The target is a TetR-family transcriptional regulator from Desulfatibacillum.

Target sequence: MGRISLAQTRRSQIIQAFYRCVASQGLAKTSMRAIAKEAGVQPSALHHYFKDRDEMIEEMVDFYTDRFFHSFLEEMARYNDVKERLDKAAEFLFSTSMINEEATSFFYDCCAEAKNNPRVRQSLAKLFRRFRKTILEYFSGLAIQSGLSPQETQDIATLIIAVHEGIELQWHMSPEDVSLERSLLLAKRIIKTFILGQGREGLRRAV

Starting binder sequence: NKEERLKEMKEALQNVLIIALGDLAVIEYEYEEGKRGLPDGISEEEAKEKVKQTIKKAEKEKKEILEKYKDL

Predicted structure:
Amino acid sequence: MGRISLAQTRRSQIIQAFYRCVASQGLAKTSMRAIAKEAGVQPSALHHYFKDRDEMIEEMVDFYTDRFFHSFLEEMARYNDVKERLDKAAEFLFSTSMINEEATSFFYDCCAEAKNNPRVRQSLAKLFRRFRKTILEYFSGLAIQSGLSPQETQDIATLIIAVHEGIELQWHMSPEDVSLERSLLLAKRIIKTFILGQGREGLRRAV
Amino acid sequence: NKEERLKEMKEALQNVLIIALGDLAVIEYEYEEGKRGLPDGISEEEAKEKVKQTIKKAEKEKKEILEKYKDL
């Protein structure tokens, strides 16, 4: 029992050291030796806990994913009214206070790695599936009640993720050209308005 | 007053329905993942059991609300 707890604690310490190395040097420049130095262990000790670099990247993706969704679920547990839940979910997803530059930078490093690394690509796909499922949980009930089809609620999850990612990407690449706050506020308003059924008749006529 | 309490009861019942609809949407998504062979997917039998539990939870919450506003 205690030895298993110590092993899990050591794995977590090594992943957090990896996190700090990536935040300072980027994923491509982070070696097993650099991670060992940051964690205060010998390089051979890393291989006791992790088979290879890909496993460490997978664990790191899981680490960021779990932190993000744990924070979200903790906040959402405070609300039982469905319109209040919609407001708070939208606020959380499109709040500047929820933007973590280190996590965003790591995500783009992983996207670049995923181009030629199917293990990393699969980890990112898992992240997106969890993101979609979370959106379905908090947005689909009101969307369906306001007249959207089940397929449309699935497509809205794709849209919400795309808008969130697109705003962050543009801001990360060109912070001087994109007002993060204004863009997120507009995105939040558009999505909430659409989910609550406001203005859809005007969209139908325009088509 | 009575109008405010009727409005509260209606909103509480609507919350139960809307939350159940969200839960059902997640179950449908997990079932579709299972049909595609994805690791987080669920079987038809698992989906049916989750739907059953979602309905049971919604019915329990409905009964609690109706009892709270029994005097209306």

All structures and binding effects described here are computed, and only experiments could confirm them.

## Round 1

Carrying Ile19→Tyr/Ala25→Arg/Tyr29→His, the binder is predicted to attach much less firmly than the starting design. In its first helix, Ile19 originally rests against target Val82, Ala25 grazes target Leu136, Ser140 and Gln154, and Tyr29 lies against target Arg132, Lys133 and Leu136. The variant has no reliable pose. Crowding at 19 or 25, or reduced packing at 29, could be responsible. The starting design remains the running best.

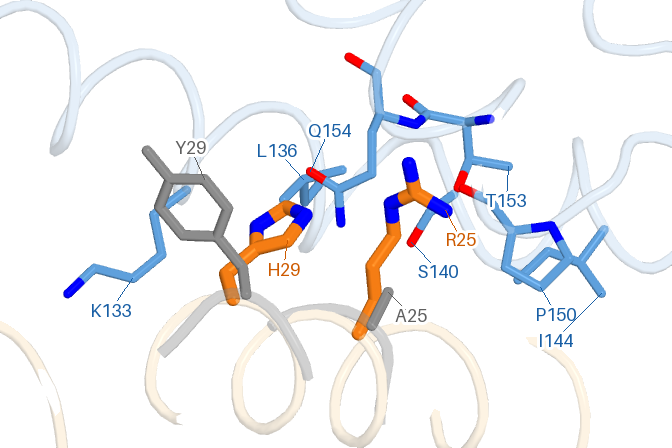
Tyr29→His/Ala25→Arg, overlaid on the earlier pose near target Lys133, Leu136, Ser140 and Gln154, with old side chains gray, new ones orange and target residues blue. In every panel, a dashed line is a polar contact in that particular model; only those that persist from model to model count as bonds in the text.

## Round 2

For Val26→Tyr, predicted binding deteriorates sharply relative to the running best. Binder Val26 nestles against target Lys133, Leu136 and Glu137, whereas the tyrosine variant cannot be placed with confidence. The site probably suits a compact side chain and lacks room for an aromatic ring. Valine stays.

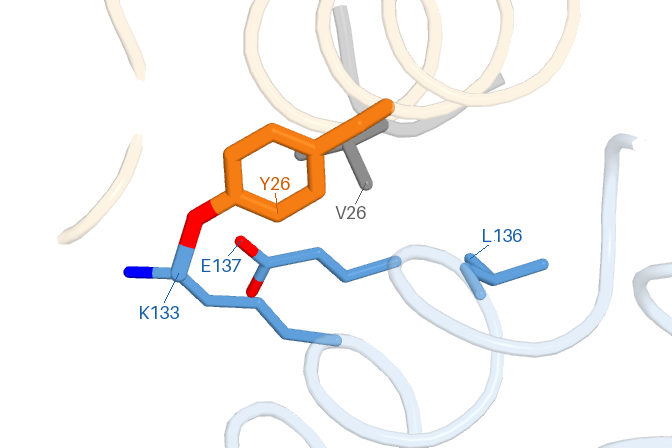
Val26→Tyr beside target Lys133, Leu136 and Glu137.

## Round 3

With Glu30→Ala introduced, predicted affinity falls. Binder Glu30 both leans on target Lys133 and forms a salt bridge with it. Alanine has neither the charge nor the reach, which plausibly explains why the pose becomes uncertain. The mutation is dropped.

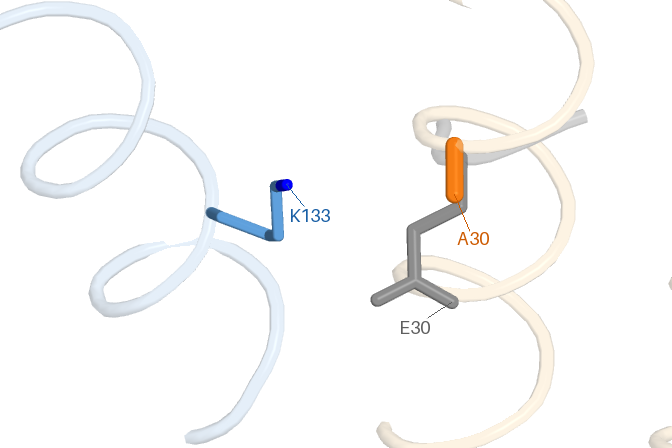
Glu30→Ala beside target Lys133.

## Round 4

Carrying Glu33→Lys, the binder is expected to hold the target far more weakly. Binder Glu33 lies against target Arg129 and pairs with its charge. The lysine variant yields no dependable pose, possibly because it brings a positive charge up to the arginine. The running best is unchanged.

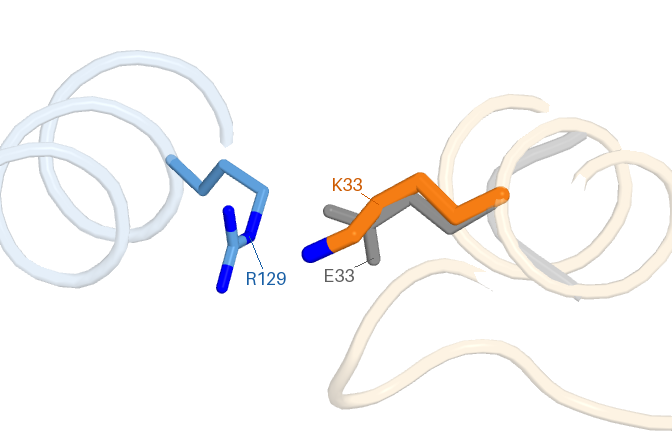
Glu33→Lys, overlaid on the earlier pose beside target Arg129.

## Round 5

For Leu38→Phe, modelled binding deteriorates. Leu38 sits in a binder loop and only brushes target Arg129, yet with phenylalanine the pose is no longer well defined. So light a contact explains little, although the rigid ring may fit poorly in the loop. Leucine is retained.

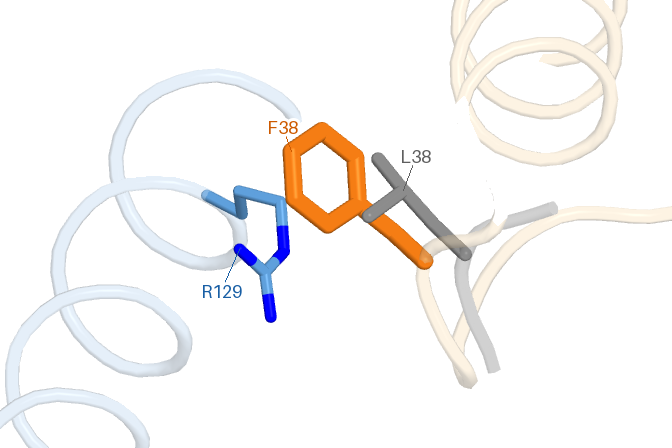
Leu38→Phe near target Arg129.

## Round 6

With Gln14→Asp introduced, predicted affinity rises. This position in the binder's first helix makes only glancing contact with target Gln145, both before and after the change, so the contacts do not account for the gain. The variant becomes the running best.

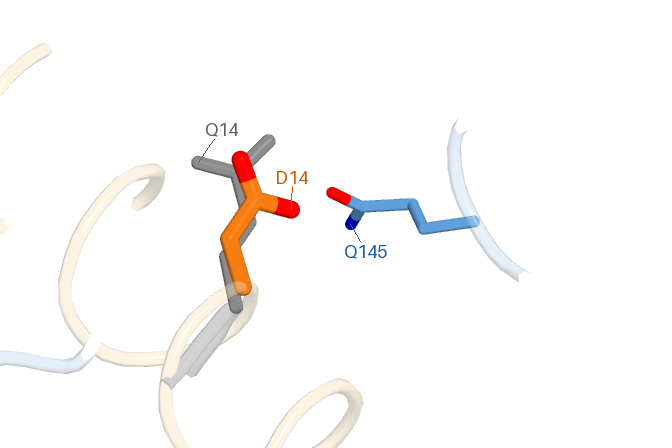
Gln14→Asp near target Gln145.

## Round 7

Carrying Glu28→Gln/Asp40→Glu/Ile55→Phe, the binder is predicted to attach more firmly. Binder positions 28 and 55, in the first and second helices, make no lasting target contact in either form. In the loop, Glu40 forms a salt bridge with target Arg129 that the shorter aspartate lacks.

Elsewhere, binder Leu21 settles against target Gln145, and binder Tyr29 gains a hydrogen bond to the backbone of target Arg129. One like-charge pairing disappears (binder Asp23 with target Glu137) and another appears (binder Arg36 with target Arg129). The new salt bridge is a plausible contributor, but this round cannot separate the mutations. All three are carried forward.

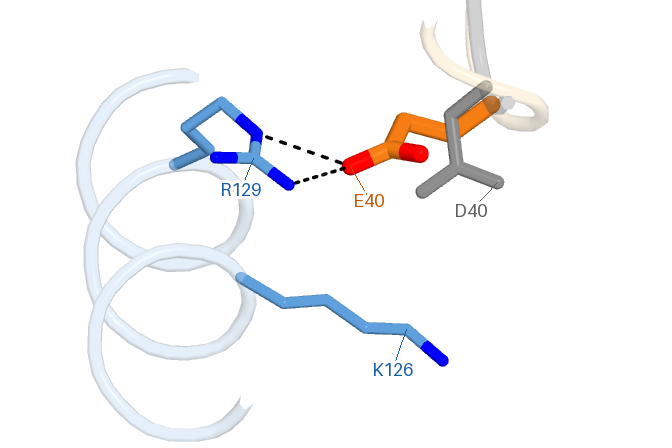
Asp40→Glu near target Lys126 and Arg129.

## Round 8

For Met9→Arg, predicted binding is essentially unchanged. Neither side chain at this site in the binder's first helix engages the target steadily. Binder Leu21 loses its packing on target Gln145, at no evident cost. The running best keeps methionine.

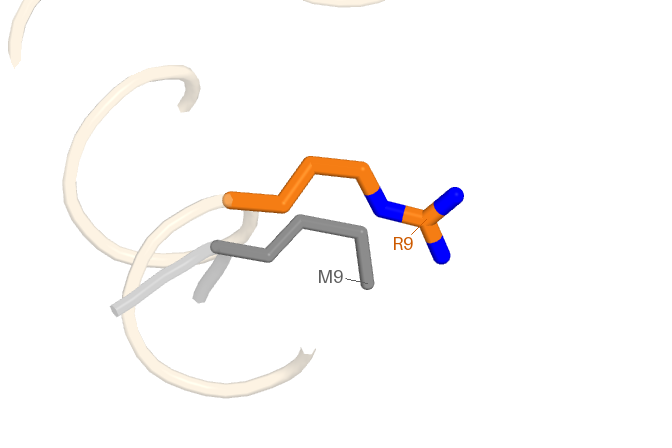
Met9→Arg, with no target residue close enough to be drawn.

## Round 9

With Glu40→Leu introduced, computed affinity falls steeply. The binder loop loses its salt bridge to target Arg129, and the leucine merely skims target Lys126, Arg129 and Arg130. Binder Glu33 gains packing on Arg129, which does not make up the loss. This basic patch appears to favor an acid long enough to reach it, and Glu40 stays.

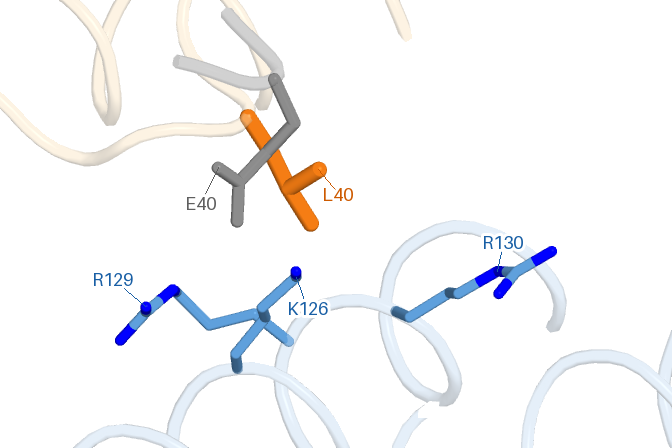
Glu40→Leu near target Lys126, Arg129 and Arg130.

## Round 10

Carrying Leu17→Lys/Glu33→Leu/Pro39→Gln, the binder is expected to attach more firmly. Binder position 17 grazes target Gln145 before and after, and loop position 39 has no sustained target contact. Binder Glu33 is by now only in light contact with target Arg129, whereas Leu33 packs against it.

Arginine offers a hydrocarbon stem as well as a charged tip, so a leucine may complement the charge pairing supplied by binder Glu40. Its contribution is not isolated, however. The triple mutant becomes the running best.

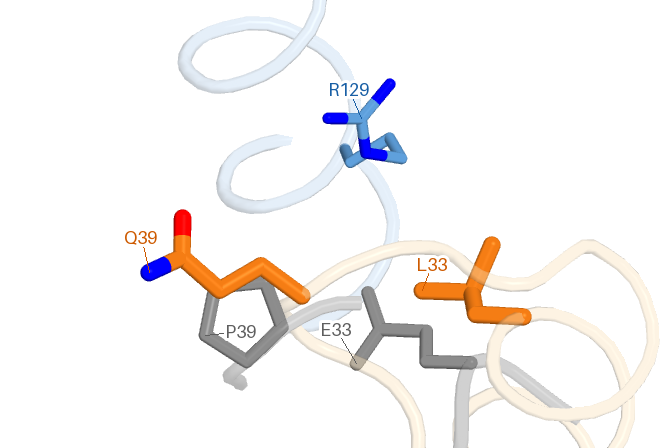
Glu33→Leu/Pro39→Gln, with target Arg129.

## Round 11

For Asn15→Ile/Ala25→Tyr/Glu30→Tyr, predicted binding deteriorates severely. In the running best, binder Asn15 rests on target Val82, binder Ala25 lightly touches target Leu136, Ser140 and Ile144, and binder Glu30 pairs with target Lys133. No trustworthy pose emerges for the variant. Removal of the charge at 30, added bulk at 25 and loss of the amide at 15 are all possible causes. None of the mutations is kept.

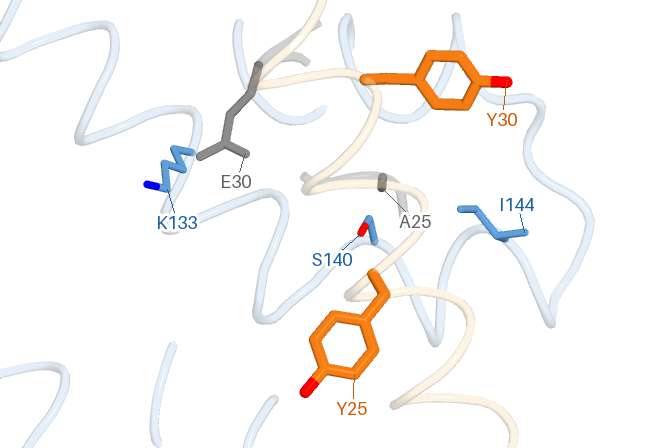
Glu30→Tyr/Ala25→Tyr, overlaid on the earlier pose near target Lys133, Ser140 and Ile144.

## Round 12

With Ile18→Val introduced, predicted affinity rises. Although one carbon smaller, binder Val18 keeps the same target partners: Val82, Gly141, Leu142 and Gln145. Binder Glu32 also gains a hydrogen bond to target Gln154. The smaller side chain may let the helix seat more comfortably, and Val18 joins the running best.

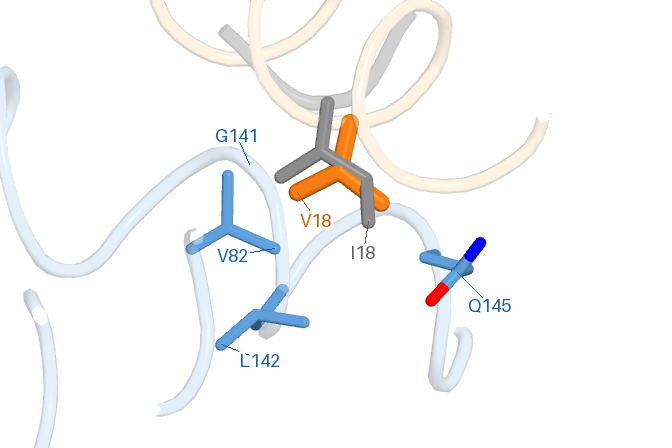
Ile18→Val among target Val82, Gly141, Leu142 and Gln145.

## Round 13

Carrying Leu38→Met, the binder is predicted to attach less firmly. Binder Leu38 now packs against target Arg129, as does its replacement. However, binder Leu21 loses its packing on target Gln145, and binder Glu32 loses its hydrogen bond to target Gln154. Binder Arg36 also moves clear of target Arg129, without a net benefit. Since phenylalanine also fares worse here, leucine's branched shape may best support the loop. Leucine stays.

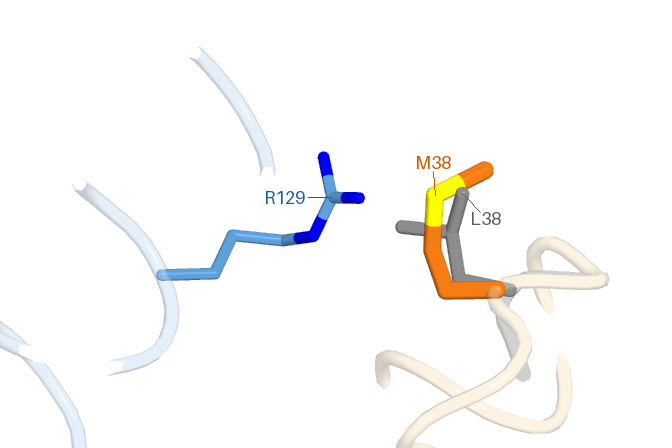
Leu38→Met beside target Arg129.

## Round 14

For Asn15→Val, computed binding weakens. Binder Asn15 rests on target Val82 and, in the running best, hydrogen-bonds to the backbone of target Asn80 and Val82. Valine packs against target Val82 and Lys83, but its side chain cannot form those bonds. Binder Val18 also loses its packing on target Val82, and the bond from binder Glu32 to target Gln154 disappears. The amide probably anchors this end of the helix, and it is retained.

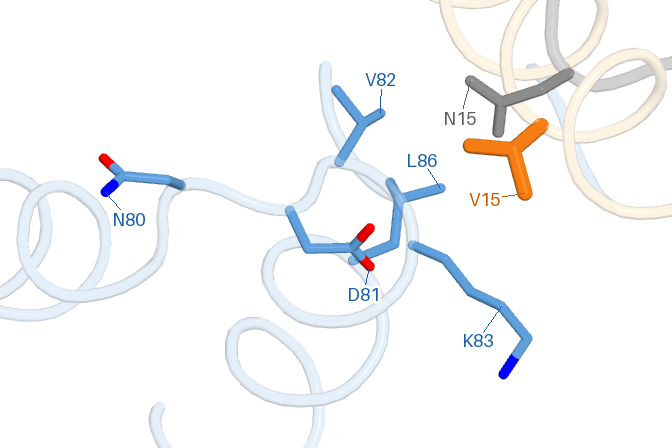
Asn15→Val near target Asn80, Val82 and Lys83.

## Round 15

With Leu21→Ala/Tyr29→Phe/Glu30→Asp introduced, predicted affinity drops substantially. Binder Leu21 packs against target Ile144 and Gln145, whereas alanine only brushes target Gly141 and Ile144. Binder Phe29 lies along target Arg129, Arg132, Lys133 and Leu136 but, lacking a hydroxyl, loses the hydrogen bond to the Arg129 backbone. Binder Asp30 preserves the salt bridge to target Lys133, while binder Glu32 loses its bond to target Gln154.

The lost packing and hydrogen bonds are likely causes, although no single mutation can be blamed. The running best stands.

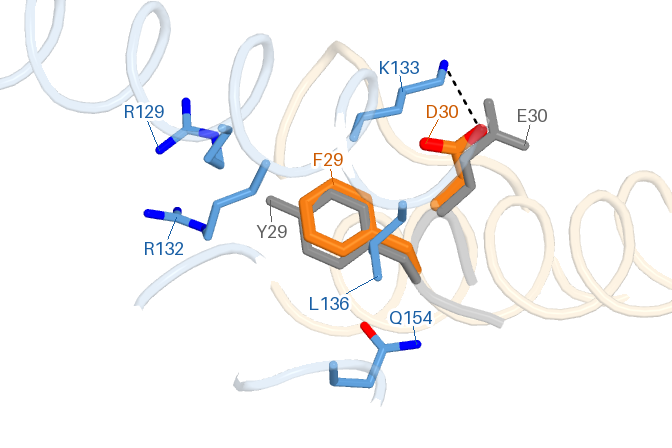
Tyr29→Phe/Glu30→Asp near target Arg129, Arg132, Lys133 and Leu136.

## Round 16

Carrying Leu21→Ile, the binder is predicted to attach about as firmly as the running best. Packing at this binder position shifts from target Ile144 and Gln145 to target Gly141 and Ile144. A hydrophobic side chain of the same size appears to serve equally well, and the running best keeps leucine.

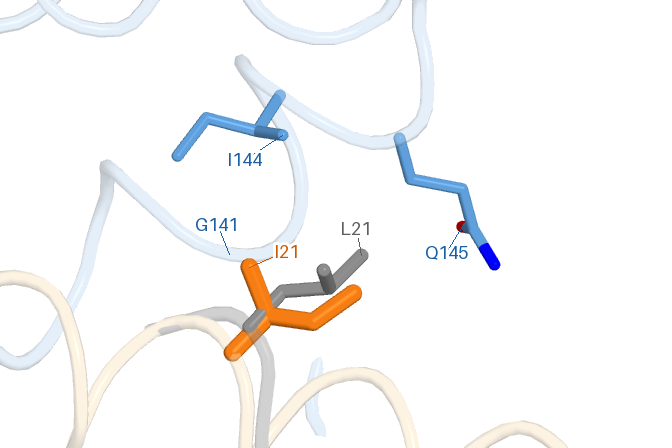
Leu21→Ile beside target Gly141, Ile144 and Gln145.

## Final design

The best design overall comes from round 12 and carries Gln14→Asp/Leu17→Lys/Ile18→Val/Glu28→Gln/Glu33→Leu/Pro39→Gln/Asp40→Glu/Ile55→Phe. It is predicted to bind far better than the starting design, with a confidently modelled interface.

Final binder sequence: NKEERLKEMKEALDNVKVIALGDLAVIQYEYELGKRGLQEGISEEEAKEKVKQTFKKAEKEKKEILEKYKDL

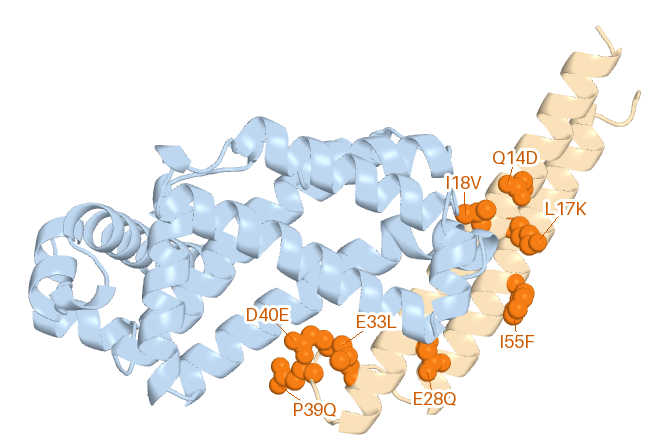
The final complex, with the target pale blue, the binder pale orange and side chains that differ from the start as orange spheres.

## What the predictions favor

The binder's first helix and the following loop carry the interface. Around target Val82 and Gly141 to Gln145, the predictions favor moderately sized hydrophobic residues: valine at binder position 18 and leucine or isoleucine at 21, alongside the original Ile19. Polar contacts border this patch, with binder Asn15 bonding to the backbone of target Asn80 and Val82 and, in the final model, binder Asp14 bonding to target Gln145.

Around target Lys133 and Leu136, the favored binder residues are a compact Val26, an acidic Glu30 and Tyr29, which combines ring packing with a hydrogen bond to the target backbone. Binder Glu32 adds a bond to target Gln154. Target Arg129 is best served by both packing and charge pairing, from binder Leu33, Leu38 and Glu40.

In the binder, the predictions argue against an aromatic ring at 26, lysine at 33, phenylalanine or methionine at 38, valine at 15, and removal of the acid at 30 or 40. Enlarging 19 or 25, shrinking 21 and replacing Tyr29 also look unfavorable, although these mutations are tested only in combination.